Chorismate mutase, here from a bacterium, is the enzyme that rearranges chorismate into prephenate on the route to phenylalanine and tyrosine. The binder is a nanobody, a single antibody domain that reaches its target mainly through three loops, CDR1 to CDR3. Everything reported here, structures and binding effects alike, is a computational prediction; no experimental measurement was used.

Target sequence: MASLIEVDMRVRGIRGAISAAENTRESILEATRELLQAILDANQITEFDDIVSAVFTTSPDLTACFPAEAARGLGMNEVPLLCASEIAVPNSLPSCIRVLFHVNTTKSQKEIRHIYLGEAARLRPDMTSAQ

Starting nanobody: QVQLQESGGGLVQAGGSLRLSCAASGHTFRIIYMGWFRQAPGKEREFVGAIFMKTGRTSYADSVKDRFTISRDNAKNTVYLEMNNLKPEDTAVYYCAALAVEDSGNKYYSGEYYWGQGTQVTVSS

Structure prediction before any mutation:
Amino acid sequence: MASLIEVDMRVRGIRGAISAAENTRESILEATRELLQAILDANQITEFDDIVSAVFTTSPDLTACFPAEAARGLGMNEVPLLCASEIAVPNSLPSCIRVLFHVNTTKSQKEIRHIYLGEAARLRPDMTSAQ
Amino acid sequence: QVQLQESGGGLVQAGGSLRLSCAASGHTFRIIYMGWFRQAPGKEREFVGAIFMKTGRTSYADSVKDRFTISRDNAKNTVYLEMNNLKPEDTAVYYCAALAVEDSGNKYYSGEYYWGQGTQVTVSS
């Protein structure tokens, strides 16, 4: 019998960002939920058990709630989540929610789709063709 | 592969209105997020507005808020940009962009960002 395993799971990072409309609980949670749904769909993540962890940041002007609450609202109840404030670099994008997922997946590094929505699209390095 | 086709660009006088369309076509796919970016000569491409196809929720850049409206037709995988009270600074190439999930005939989906070729909008004084 040849090898039983042809496909290996590996840990990959997935980055995402979105802008919130304003510094309110409702706006932050709505924007975060939409970002998370887009990340899950684009990367075919169907099992929350495959999510190792997620780290969220907000730009300093977003303080009304923890964006990780949106992940709990989607059912990520056993996923370790952390929220932090982003470094306040002058002229950086305001009203911005960022996330870094770590996931177990069979996808290669190049198959991972990092998701930058709305105003946050300008944060995408030229790693993928946008033109 | 998903392809995006913009239409509706042209020349319009300041204060006028214009409606852009973007239709997505291709093999089996689902559009999650669809919207508009624009690029004026010598400037970087900037976000204009977008819509989440399932919920219809929209967001807009501050510079176009209250003047531009995005709507969708899920049955046609089409997004519209209604531009009102146009100003010379709205002159740009307008690009449609979409986040889509394709079923390429194997068991794995891949989410892809897709861009249209752009349509020119020119607003004269």

Residues are numbered sequentially along each chain as shown. The site on the target combines helix positions, many of them acidic (Glu30, Glu34, Asp41, Glu111, Glu119), with a nonpolar strand (Ile115 to Leu117, with Ile18 nearby) and loop residues such as Gln44, Lys107, Arg113 and Gly118. In the starting model, binder Arg30 and Arg57 form salt bridges with the acidic helix, Phe52 and Leu99 cover nonpolar strand residues, and Gly111 pairs backbone to backbone with target Ala42. Each round modifies the best design so far, the incumbent, and its substitutions are kept only if the prediction improves.

The first round makes Y33F + V101T. In CDR1, Tyr33 lies on target Leu117 and its side chain hydrogen-bonds to the backbone of Gly118; Val101, in CDR3, has only marginal contact with Asp41, Ala42 and Gln44. The pair is a much poorer predicted binder, and the incumbent stays. The model gives no reliable placement for the variant, so new contacts cannot be read. Phe33 lacks the hydroxyl needed for the Gly118 bond, which may contribute.

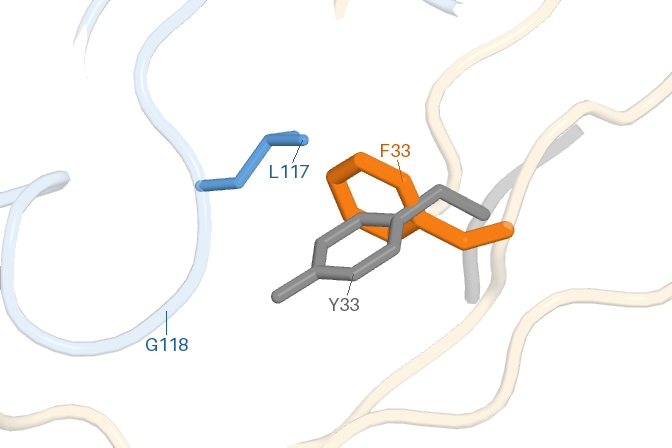
Y33F near target Leu117 and Gly118, laid onto the earlier pose, with the old side chain gray, the new one orange and the target's residues blue. In every panel, a dashed line is a polar contact in that particular model; the description keeps to bonds found in a majority of the models.

The next round tests F52V + G111E + E112R. Phe52, in CDR2, covers target Glu34 and Leu117; Gly111 holds its backbone bond to Ala42 and another to Arg113; Glu112 only grazes Arg113. The calculation strongly disfavors the combination, again without a dependable pose. One likely factor is charge, since Arg112 would sit near the target's own Arg113.

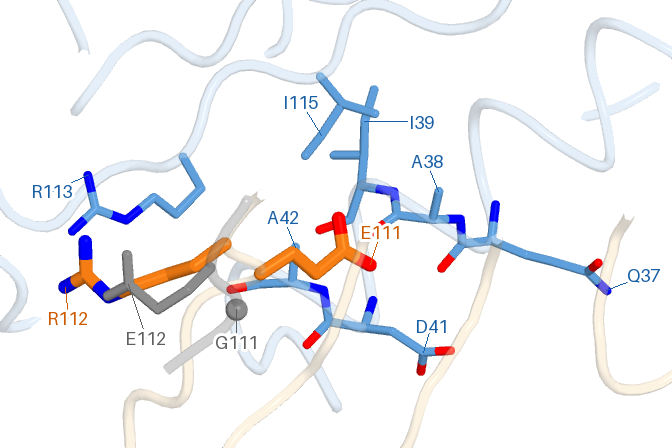
G111E and E112R laid onto the earlier pose, near target Ala42, Arg113 and Ile115.

Y108E + S110P follows, both in CDR3. Tyr108 has no steady contact with the target, while Ser110 makes slight contact with Ala42, Gln44 and Arg113. The modelled interaction gets stronger, and both substitutions are carried forward. The pose shifts: Pro110 now rests against target Glu111 and Arg113, and Glu108 against Gln44, although Glu108 also lies near the like-charged Asp41. The compact, nonpolar proline may help; the gain cannot be divided between the two.

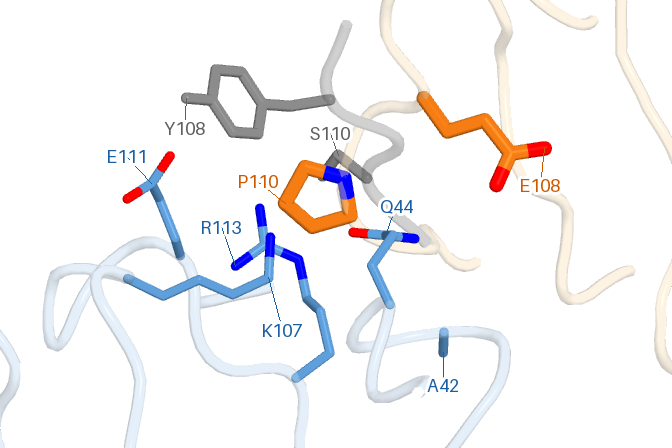
Y108E and S110P beside target Gln44, Glu111 and Arg113.

In the new incumbent, Phe52 also reaches Ile18. The round F52L + P110I alters this residue and the new proline. It is computed to be highly unfavorable. The pose moves, Leu52 contacts Glu34, Gln37 and Ala38 instead of Ile18 and Leu117, and Ile110 finds no steady partner. Gly111 loses its bond to Ala42 and Arg57 its salt bridge to Glu30, while new polar bonds, including one from binder Glu44 to target Arg122, do not compensate. Leucine, though nonpolar, is probably too small to replace the phenyl ring.

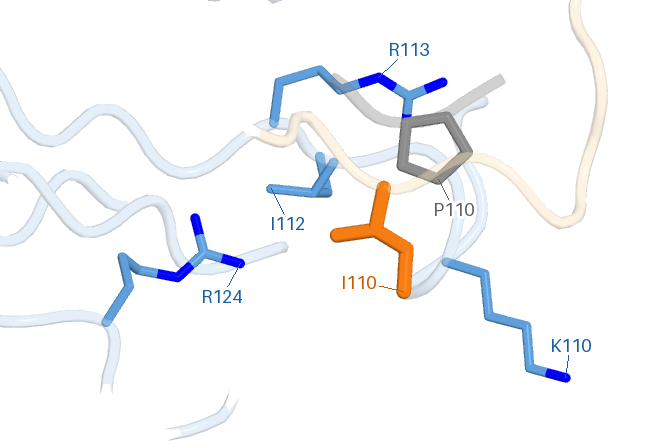
P110I in the new pose, with the old binder laid onto it, near target Ile112, Arg113 and Arg124.

R30N + I32E + F52K changes three contact residues: Arg30, in a salt bridge with target Asp41; Ile32, against Ala38, Asp41 and Ala42; and Phe52. The predicted effect is strongly negative, with no trustworthy pose to inspect. Two of the substitutions put charge where nonpolar side chains had been, a plausible cause of the loss.

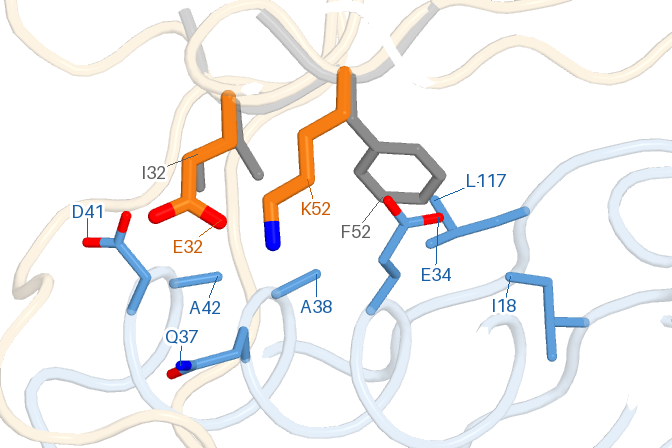
I32E and F52K laid onto the earlier pose, near target Ile18, Ala38, Asp41 and Leu117.

Next comes F52N + E108N + G111D, affecting the Phe52 contacts, Glu108 on Gln44, and the backbone bonds of Gly111. The result is a far poorer predicted binder. Asn52 hydrogen-bonds to target Glu34 but gives up Ile18 and Leu117; Asn108 has no steady contact, and Asp111 merely brushes Arg113. The pose shifts and Pro110 leaves Glu111 and Arg113. A single polar bond probably cannot replace the aromatic surface at position 52.

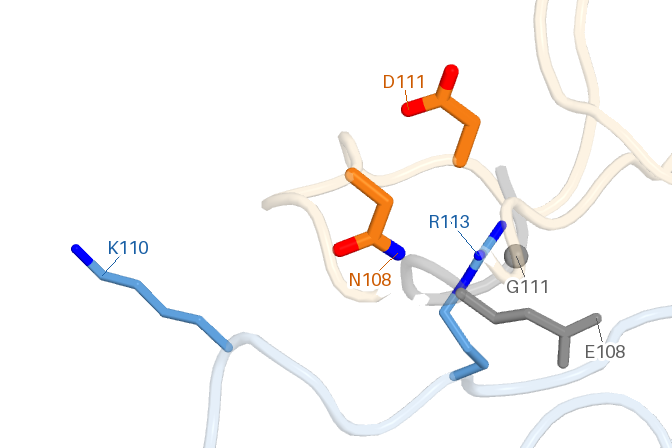
E108N and G111D in the new pose, with the old binder laid onto it, near target Lys110 and Arg113.

The round R57N + P110M starts from Arg57, in CDR2, which forms salt bridges with target Glu30 and Glu34, and from Pro110 on Glu111 and Arg113. The modelled interaction gets weaker. Asn57 still hydrogen-bonds to both glutamates, and Met110 even adds contact with Lys107. Asparagine is neutral, however, so the attraction between opposite charges is gone, a likely part of the loss.

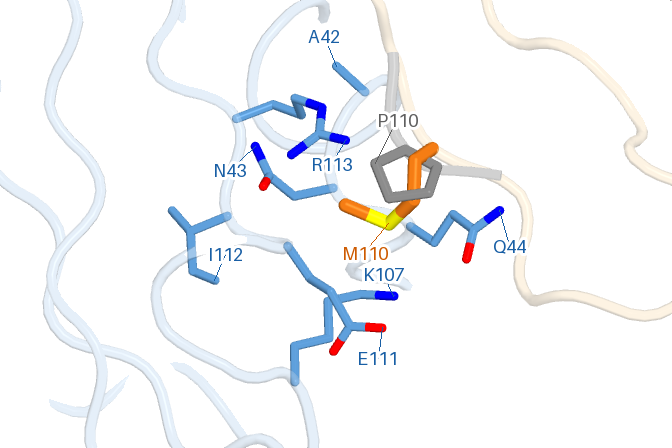
P110M beside target Lys107, Glu111 and Arg113.

I32K + F52V returns to two nonpolar contacts, Ile32 on the helix around Asp41 and Phe52 on Ile18, Glu34 and Leu117. The calculation disfavors it heavily, and the variant has no settled pose. Lysine's charge should suit Asp41, yet the round still loses, which suggests that nonpolar bulk matters more here.

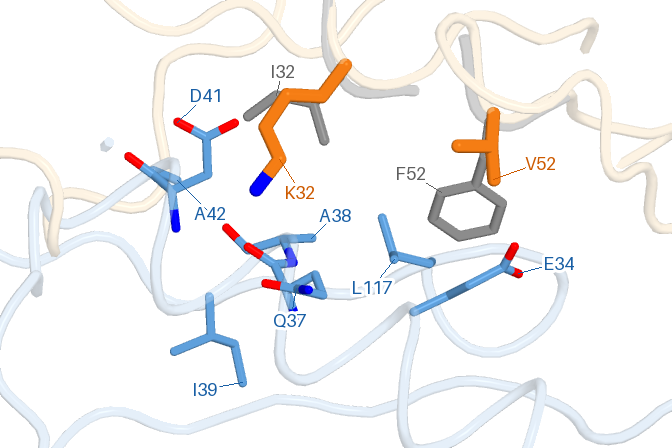
I32K and F52V laid onto the earlier pose, near target Glu34, Ala38, Asp41 and Leu117.

V101W + E108N + P110M replaces three CDR3 residues: Val101, at the edge of Asp41, Ala42 and Gln44; Glu108, on Gln44; and Pro110. This is a much poorer predicted binder, despite some added contact. Trp101 lies on Asp41 and Ala42, Asn108 bonds through its backbone to Lys107, and Met110 touches Glu111, Ile112 and Arg113. Meanwhile Gly111 loses its backbone pairing with Ala42, perhaps because the larger side chains crowd the loop.

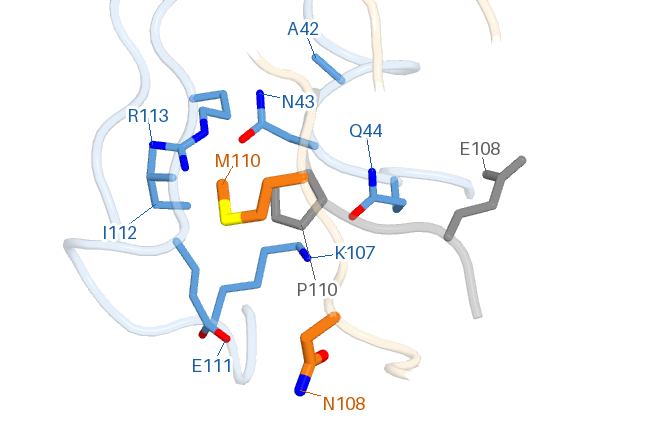
E108N and P110M beside target Gln44, Lys107, Glu111 and Arg113.

F52V + G111R pairs the Phe52 position with Gly111 and its two backbone bonds. Its predicted effect is strongly negative, and no dependable contacts can be listed. Valine offers much less surface than phenylalanine, a probable contributor, but the effect of Arg111 cannot be separated from it.

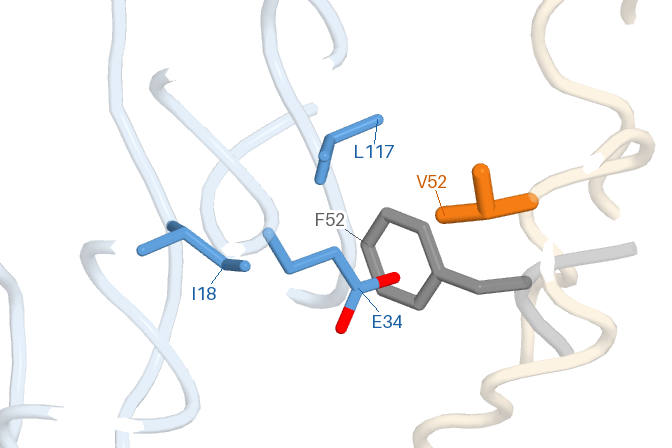
F52V near target Ile18, Glu34 and Leu117.

L99S + E112W also lies in CDR3. Leu99 covers target Ile115, and Glu112 now forms a salt bridge with Arg113. The model computes the pair to be very unfavorable and offers no reliable pose. Serine is small and polar beside a nonpolar isoleucine, and tryptophan has no charge to offer Arg113, so either change could be costly.

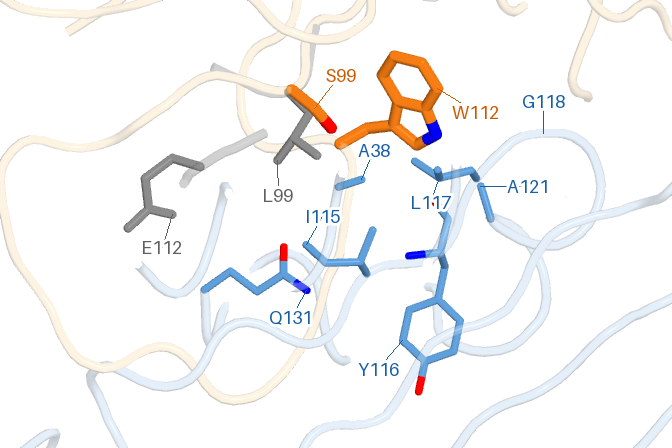
L99S and E112W laid onto the earlier pose, near target Ile115, Tyr116 and Leu117.

In N106G + Y113F, Asn106 has no steady contact, whereas the side chain of Tyr113 hydrogen-bonds to the backbone of target Tyr116. The round is a better predicted binder, and both substitutions join the incumbent. Gly106 still touches nothing steadily, and Phe113 loses the hydrogen bond, keeping only light contact with Tyr116, Leu117 and Arg124. Glu112 gains packing against Arg113, but the contacts do not really explain the improvement.

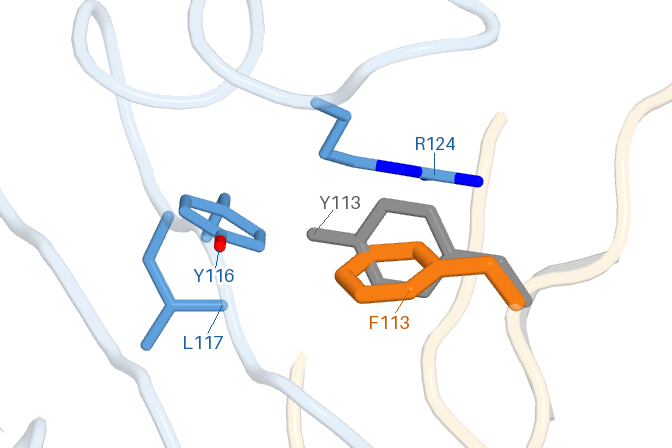
Y113F near target Tyr116, Leu117 and Arg124.

Y33H + P110I revisits Tyr33, on Leu117 and bonded to the Gly118 backbone, and Pro110, on Glu111 and Arg113. It comes out far poorer as a predicted binder. His33 keeps Leu117 but not the Gly118 bond, and Ile110 keeps only Arg113; a new contact between binder Phe37 and target Met127 does not make up for this. The lost hydrogen bond may matter.

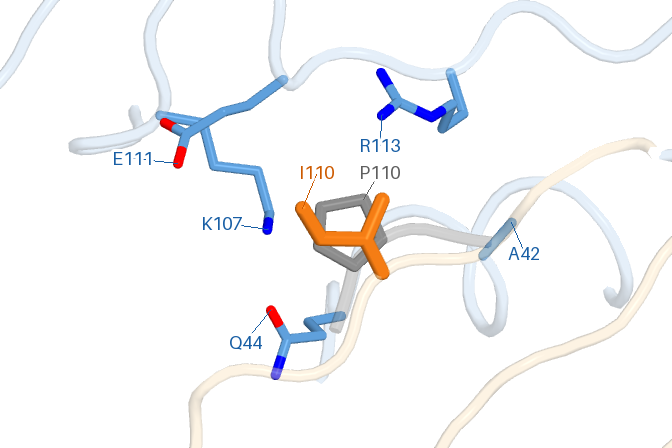
P110I beside target Gln44, Glu111 and Arg113.

R30H + M53W + D103I changes Arg30, in its salt bridge with target Asp41, along with Met53 and Asp103, neither of which has a steady contact. The calculation favors the trio, which becomes the incumbent. His30 both hydrogen-bonds to Asp41 and packs against it, while Trp53 and Ile103 remain without steady partners. Binder Thr55 gains a hydrogen bond to Glu34. The two new polar bonds may help, though no single substitution can be credited.

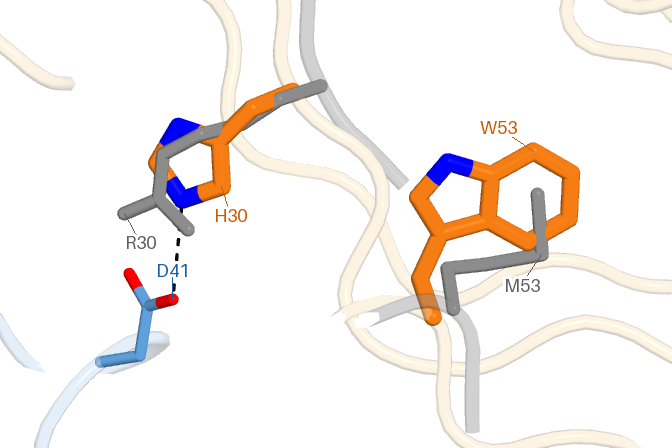
R30H and M53W, with target Asp41.

With H30N + V101A + F113Y, the residues at stake are His30 on Asp41, Val101 at its marginal contacts, and Phe113, now resting on Leu117. The predicted effect is negative. Asn30 loses Asp41, and Ala101 barely reaches Gln44. Tyr113 bonds to the backbones of His114 and Tyr116 but leaves Leu117, and Thr55 loses Glu34. A new salt bridge from binder Lys54 to Asp41 does not offset these changes. Losing nonpolar contact at Leu117 may be part of the cost.

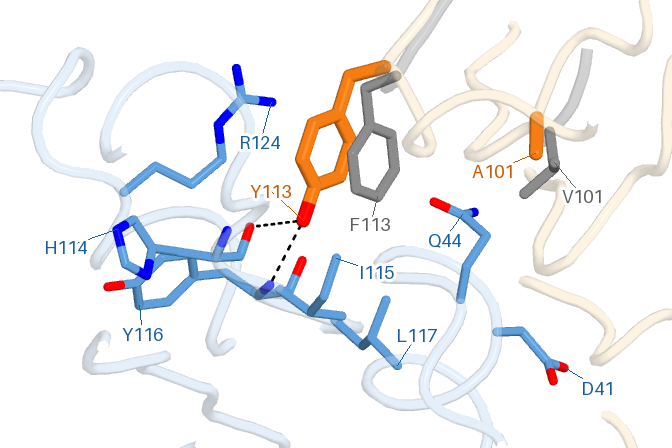
V101A and F113Y near target Gln44, Tyr116, Leu117 and Arg124.

V101I + P110Y enlarges two CDR3 side chains, Val101 at the edge of Asp41 and Pro110 on Glu111 and Arg113. The pair is a poorer predicted binder. Ile101 now packs against Asp41, and Tyr110 keeps both of proline's partners, but His30 loses Asp41 and Thr55 loses Glu34. The added bulk may disturb His30's contact.

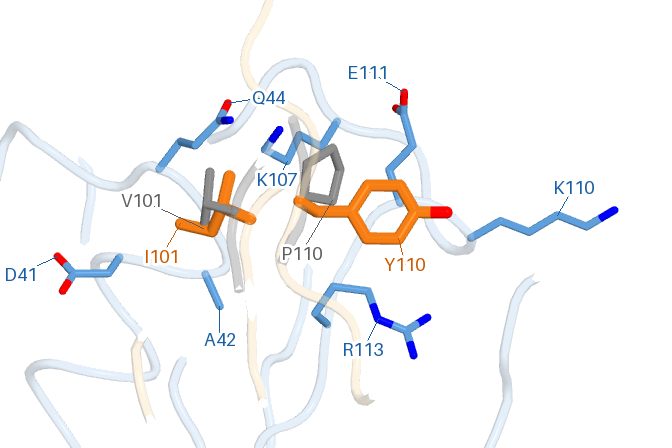
V101I and P110Y near target Asp41, Gln44, Glu111 and Arg113.

H30R + S104D + Y109R changes His30 on Asp41, Ser104, which has no steady contact, and Tyr109, whose backbone hydrogen-bonds to Gln44. The prediction is essentially level with the incumbent, which is retained. Arg30 only grazes Asp41, Asp104 touches nothing steadily, and Arg109 keeps the Gln44 bond, as expected of a bond made by the backbone.

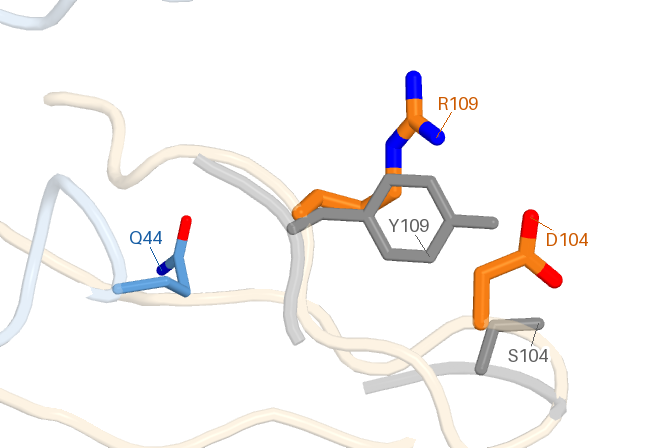
S104D and Y109R, with target Gln44.

The best design overall is therefore the incumbent from the R30H + M53W + D103I round, which also carries Y108E, S110P, N106G and Y113F. It is a far better predicted binder than the starting nanobody.

Final nanobody: QVQLQESGGGLVQAGGSLRLSCAASGHTFHIIYMGWFRQAPGKEREFVGAIFWKTGRTSYADSVKDRFTISRDNAKNTVYLEMNNLKPEDTAVYYCAALAVEISGGKEYPGEFYWGQGTQVTVSS

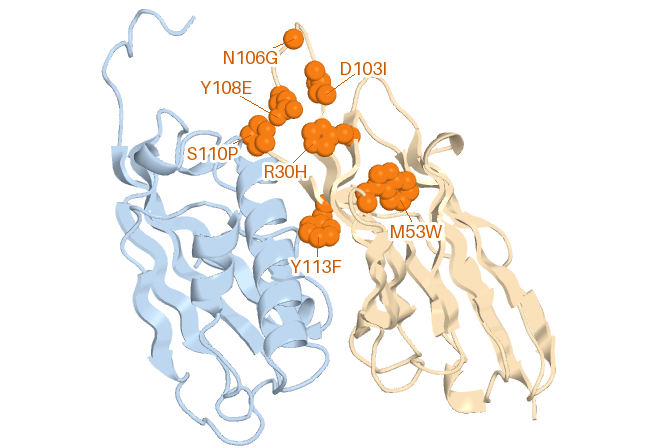
The whole final complex, target pale blue and binder pale orange, with the side chains that differ from the start as orange spheres.

Since substitutions were always made in groups, what the predictions favor at any one position remains partly uncertain. The most consistent signal is at position 52, where a large aromatic side chain serves Ile18, Glu34 and Leu117: valine, leucine, asparagine and lysine all appear only in much poorer rounds. Nearby, nonpolar Ile32 suits Ala38 and Ala42, and neither charge was favored there. Tyr33 combines a ring for Leu117 with a hydroxyl for the Gly118 backbone. Leu99 suits Ile115, though it was tested only once.

Facing the acidic helix, a positive charge at position 57 fits Glu30 and Glu34. At position 30, histidine contacts Asp41 well, but arginine in company scored about level; asparagine appeared only in poorer rounds. In CDR3, Glu112 complements Arg113, and compact Pro110 was favored over isoleucine, methionine and tyrosine. Gly111 is best left alone for its backbone bonds, although its replacements always coincided with changes at Phe52. Phe113 and Glu108 are favored for reasons the contacts leave unclear.

The things to avoid, then, are shrinking or charging the nonpolar patch, neutralizing Arg57 or Glu112, and adding bulk at positions 101 and 110, where extra contact did not bring a better prediction.